# Tuning a minibinder against a bacterial CoA-binding protein

The target is a bacterial CoA-binding domain-containing protein: MPSTDPLRAILAQCRTIAVVGLSPKPHRDSYRVALYLQQQGYRIVPVNPVAAREGEQILGEPCYASLSDAAQALAAQQLRIDMVDVFRNSADVPPIAQEAIAIGAQCLWLQRGICHEEAATHARAAGLQVVQDRCTLVEHQRLHATGQL

The starting design is a 92-residue minibinder: DDYDFYRDFLNRYGFDEEFQRDFFRYIRGRPAGYYVAEQLDKLLESGRYREALDFAKDVFIPEEDEYPYDPNFDPKRFFRNMKRQIERRYLQ

The site includes the target's Lys25–Arg28 loop, helical residues Asp29, Arg32 and Val33, and loops carrying Phe87–Asn89 and Gln111–Ile114. Every structure and outcome here is computed, with no affinity measurement behind it. Each round makes replacements in the binder and compares the variant with the running best, initially the starting design.

1. The binder's loop residue Arg30 forms a salt bridge with the target's Asp29. Is binding worse or better with R30N? Result: better, by prediction, so R30N is carried forward. Asn30 hydrogen-bonds to the target's Arg112, as does the backbone of the binder's Gly29, though binder Glu63 loses its salt bridges. Removing a positive charge may ease the approach to Arg112.

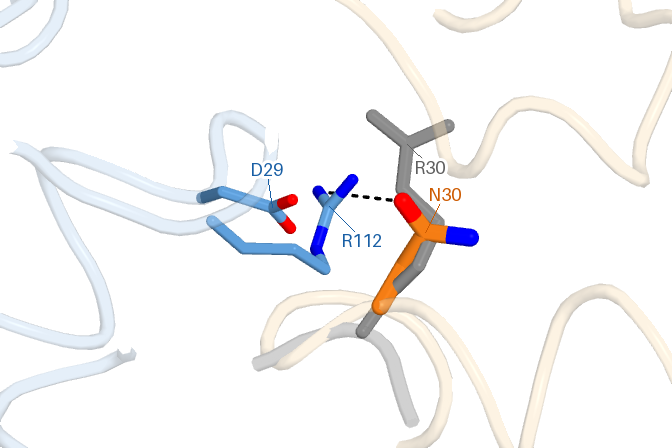
R30N near the target's Asp29 and Arg112, with the old side chain gray, the new one orange and target residues blue. The close-ups each come from a single predicted structure, whose polar contacts are dashed; only those that persist from model to model count as bonds in the text.

2. The binder's Asp2, in helix 1, has no steady target contact, while its loop residue Pro31 rests against the target's Asp29 and Val33. Do D2Y and P31F hurt binding? Result: yes, the prediction is far worse. No reliable complex emerges. Phenylalanine may be too bulky here, but either replacement could be responsible.

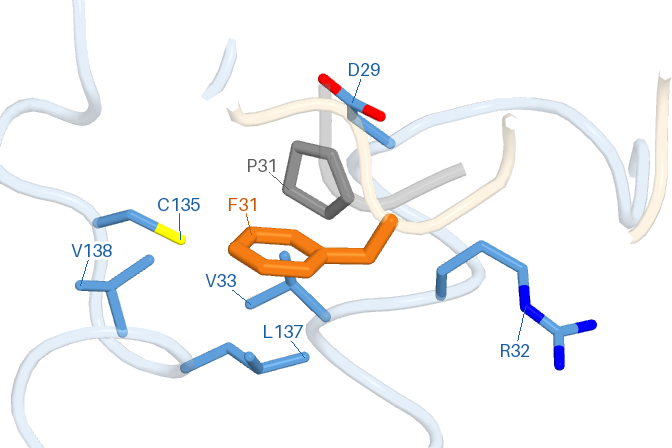
P31F beside the target's Asp29, Arg32 and Val33.

3. The binder's loop residue Tyr67 lies against the target's Asp29, Phe87, Gln111, Arg112 and Ile114, and neighboring Pro68 grazes Asn89, Arg112 and Gly113. Good or bad for binding: Y67Q with P68D? Result: predicted to be very bad. Asp68 makes a backbone hydrogen bond to the target's Asn89, but Gln67 only skims the surface. Losing the ring's packing probably outweighs that bond.

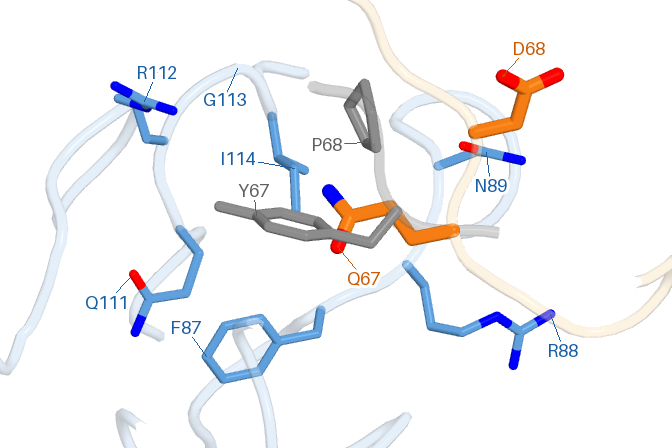
Y67Q and P68D near the target's Phe87, Asn89 and Ile114.

4. The binder's Asp58, in helix 4, forms salt bridges with the target's Lys25 and Arg28, a hydrogen bond to His27 and a backbone hydrogen bond to Arg28. Does D58E make the binder less effective? Result: yes, less effective in the model. Glu58 touches His27 and keeps the backbone bond, but loses the other polar links. The charge is unchanged, so the extra carbon likely misplaces the carboxylate.

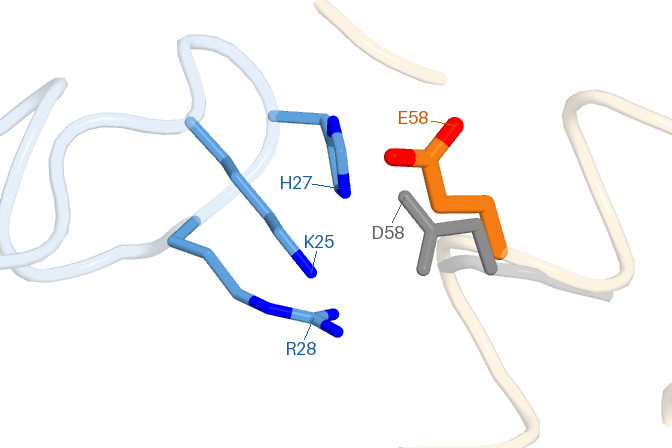
D58E with the target's Lys25, His27 and Arg28.

5. The binder's Val36, in helix 3, just brushes the target's His27, and Pro68 sits lightly by Asn89. Is binding worse or better with V36S and P68W? Result: predicted to be much worse. The binder finds no dependable placement. Serine could weaken the helix, or tryptophan crowd the loop; this round cannot separate them.

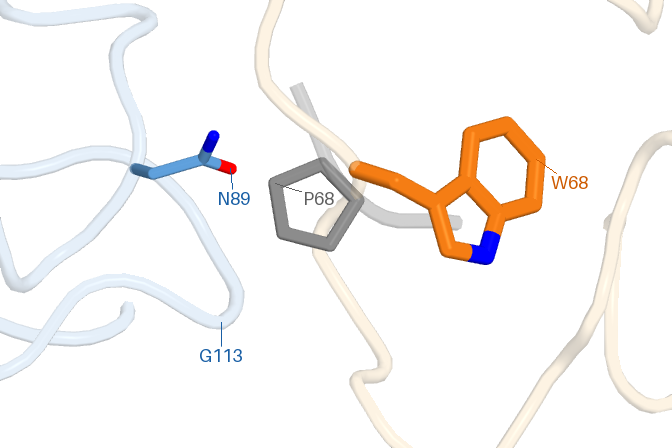
P68W near the target's Asn89 and Gly113.

6. The binder's loop residues Glu66 and Pro68 both make glancing contact with the target's Asn89. Do E66D and P68R hurt binding? Result: yes, they are predicted to hurt. Asp66 gains a salt bridge with the target's Arg28, but Arg68 brings a positive charge close to that same residue. Repulsion may outweigh the gain.

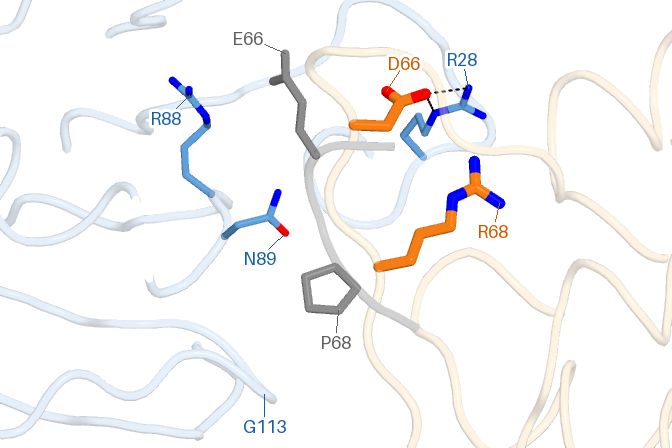
P68R and E66D near the target's Arg28, Arg88 and Asn89.

7. The binder's Tyr35, in helix 3, sits against the target's Pro26, His27 and Arg32, while Tyr67 covers the patch around Phe87 and Ile114. Good or bad for binding: Y35F with Y67E? Result: bad, as modelled. Phe35 keeps all three partners, whereas Glu67 trades its packing for a hydrogen bond to the target's Ser90. That makes Y67E the likelier cause.

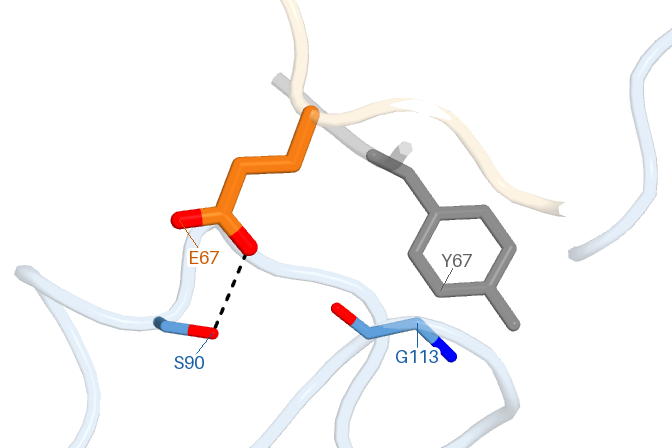
Y67E near the target's Ser90 and Gly113, with the old binder laid onto the new pose.

8. The binder's Pro31 nestles against the target's Asp29 and Val33. Does P31E alone make the binder less effective? Result: yes, the model finds it far less effective. Glu31 keeps both partners and adds contact with the target's Cys135 and a salt bridge to Arg112, while binder Asp58 loses its bridge to Arg28. These contacts hardly explain so large a drop; proline's rigidity may be what is missing.

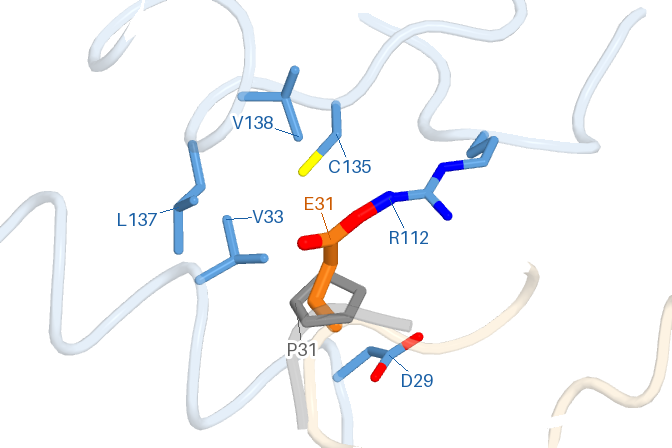
P31E among the target's Asp29, Val33, Arg112 and Cys135.

9. The binder's Val59, in helix 4, leans on the target's His27, and Pro31 on Asp29 and Val33. Is binding worse or better with P31Q and V59K? Result: far worse, by prediction. The complex has no trustworthy arrangement. Losing proline may suffice, though a lysine near the target's positive Lys25 and Arg28 could contribute.

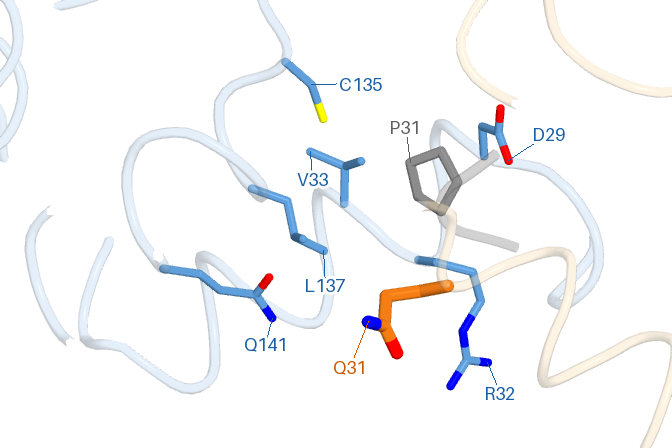
P31Q near the target's Asp29 and Val33, with the variant laid onto the earlier design's pose.

10. The binder's loop residue Tyr69 only grazes the target's Arg112. Does Y69H hurt binding? Result: no, predicted binding is essentially unchanged, and the running best stands. His69 brushes the target's Asp29 instead. Exchanging one lightly engaged ring for another apparently costs little.

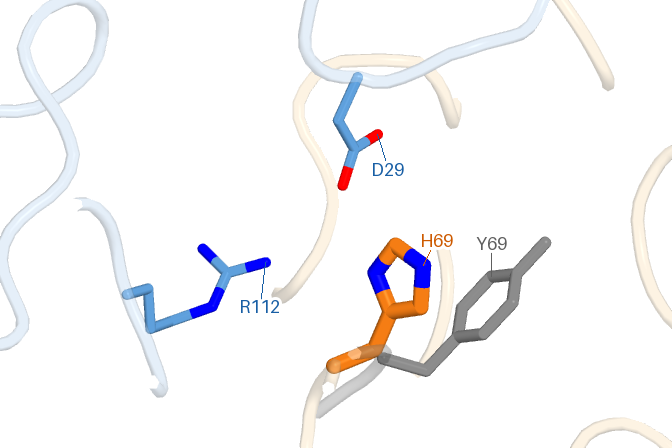
Y69H with the target's Asp29 and Arg112.

11. The ring of the binder's Tyr35 meets the target's Pro26, His27 and Arg32. Good or bad for binding: Y35K? Result: very bad, the model says. No convincing bound position remains. Lysine lacks the flat packing surface and would put a positive charge beside Arg32, and both may matter.

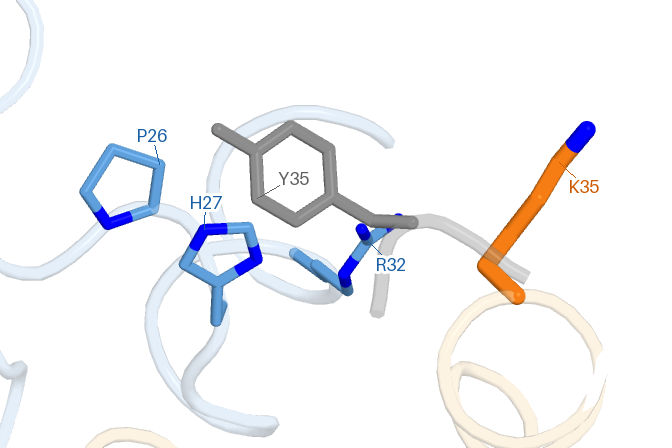
Y35K beside the target's Pro26, His27 and Arg32.

12. The binder's Tyr67 spans the target's Asp29, Phe87, Gln111, Arg112 and Ile114. Does Y67G make the binder less effective? Result: yes, its expected binding is far weaker. Gly67 retains only a faint contact with the target's Asn89. This lone replacement suggests that the ring is an anchor, although glycine may also loosen the loop.

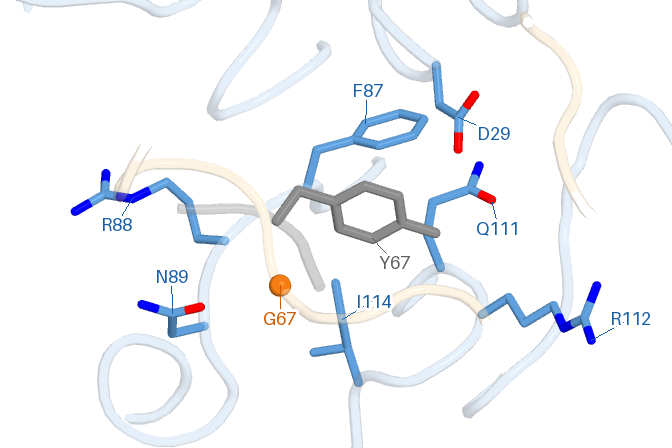
Y67G near the target's Phe87, Arg112 and Ile114.

13. The binder's Leu44, in helix 3, has no lasting target contact, and Pro68 skims the target's Asn89, Arg112 and Gly113. Is binding worse or better with L44F and P68I? Result: predicted to be far better, and both join the running best. Phe44 stays off the interface, and Ile68 only grazes Asn89. Elsewhere, binder Glu63 regains its salt bridge to Lys25, Asp65 makes a backbone hydrogen bond to Asn89, and Tyr67 reaches Arg88 while leaving Asp29. The benefit may be indirect, through a resettled loop or fold, and neither replacement can be credited alone.

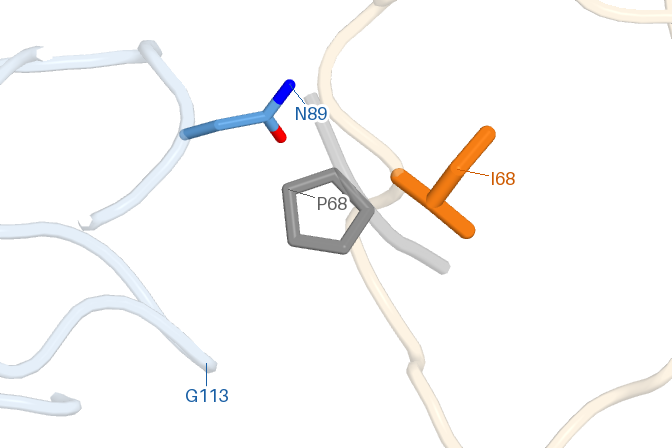
P68I near the target's Asn89 and Gly113.

14. The binder's Asp58 and loop residue Glu63 both form salt bridges with the target's Lys25, and Asp58 also bonds to His27 and Arg28. Do D58Q and E63M hurt binding? Result: yes, predicted binding suffers greatly. The model cannot place the binder reliably. Removing both negative charges plausibly releases this positive target loop.

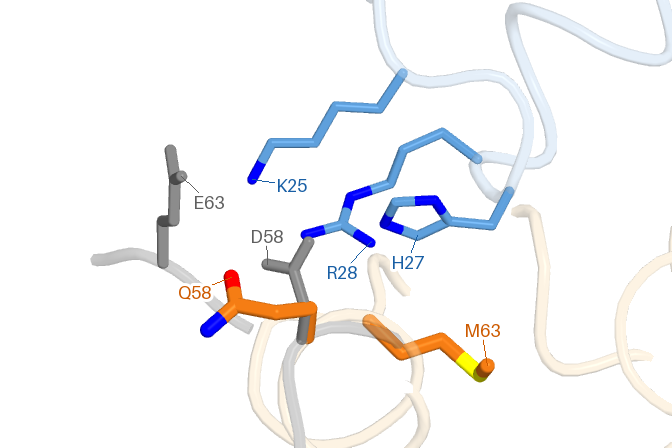
D58Q and E63M by the target's Lys25, His27 and Arg28, with the variant laid onto the earlier design's pose.

15. The binder's Tyr35 rests on the target's Pro26, His27 and Arg32, while Ile68 has slight contact with Asn89. Good or bad for binding: Y35Q with I68L? Result: very bad, by prediction. No credible complex forms. Glutamine is neutral, so this hints that the ring itself matters at 35, but I68L may share the blame.

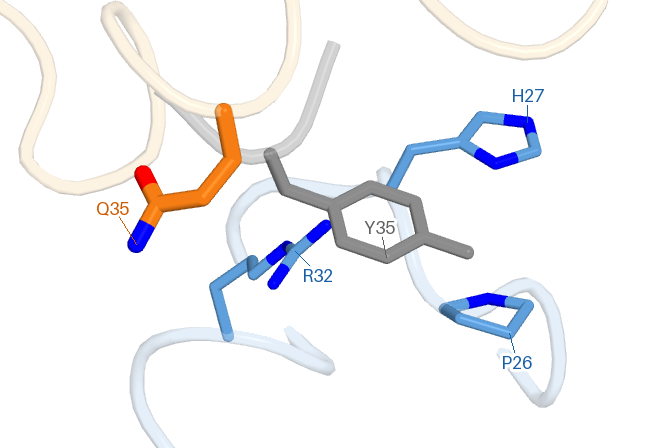
Y35Q beside the target's Pro26, His27 and Arg32.

16. The binder's Pro31 touches the target's Asp29 and Val33, and Asp58 engages Lys25, His27 and Arg28. Do P31A and D58L make the binder less effective? Result: yes, far less effective as computed. Ala31 makes a backbone hydrogen bond to Asp29 but loses Val33, and Leu58 keeps only the backbone bond to Arg28. Both losses probably contribute.

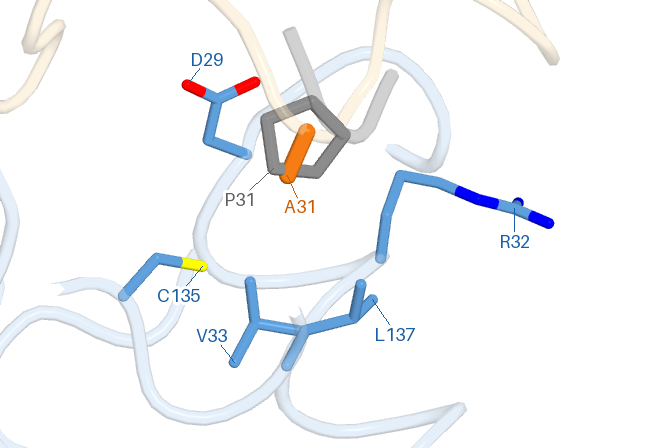
P31A near the target's Asp29, Arg32 and Val33.

The overall best comes from round 13 and carries R30N, L44F and P68I. It has a confidently modelled interface and is predicted to bind far better than the start: DDYDFYRDFLNRYGFDEEFQRDFFRYIRGNPAGYYVAEQLDKLFESGRYREALDFAKDVFIPEEDEYIYDPNFDPKRFFRNMKRQIERRYLQ

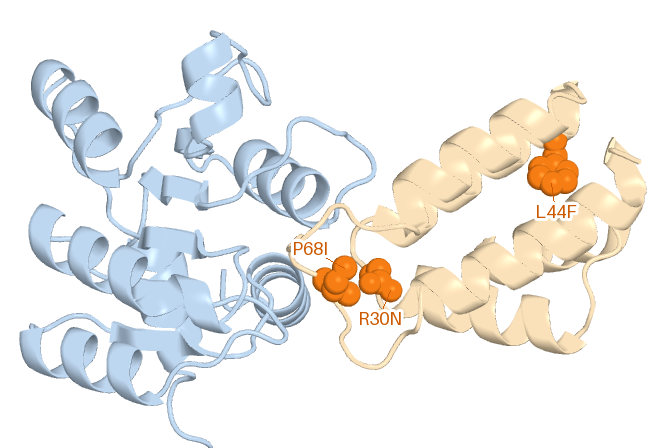
The final complex, with the target pale blue, the binder pale orange and side chains that differ from the start as orange spheres.

So what does this target want? The predictions favor two aromatic anchors on the binder: Tyr35 against the target's Pro26, His27 and Arg32, and Tyr67 against Phe87, Arg88 and Ile114. They also favor Pro31 against Asp29 and Val33, and a short acidic side chain, Asp58, facing Lys25 and His27. In the final model, binder Phe55 and Val59 add packing against His27, while Glu63, Glu66 and Asp70 pair with Lys25, Arg28 and Arg112, respectively.

Around that core, the predictions prefer asparagine to arginine at binder position 30, favor Phe44 and Ile68 as a pair, and tolerated histidine at 69. They argue against removing either anchor ring, replacing Pro31, lengthening or neutralizing Asp58, and probably against placing positive charges near the target's arginines. An added salt bridge is no guarantee of better predicted binding.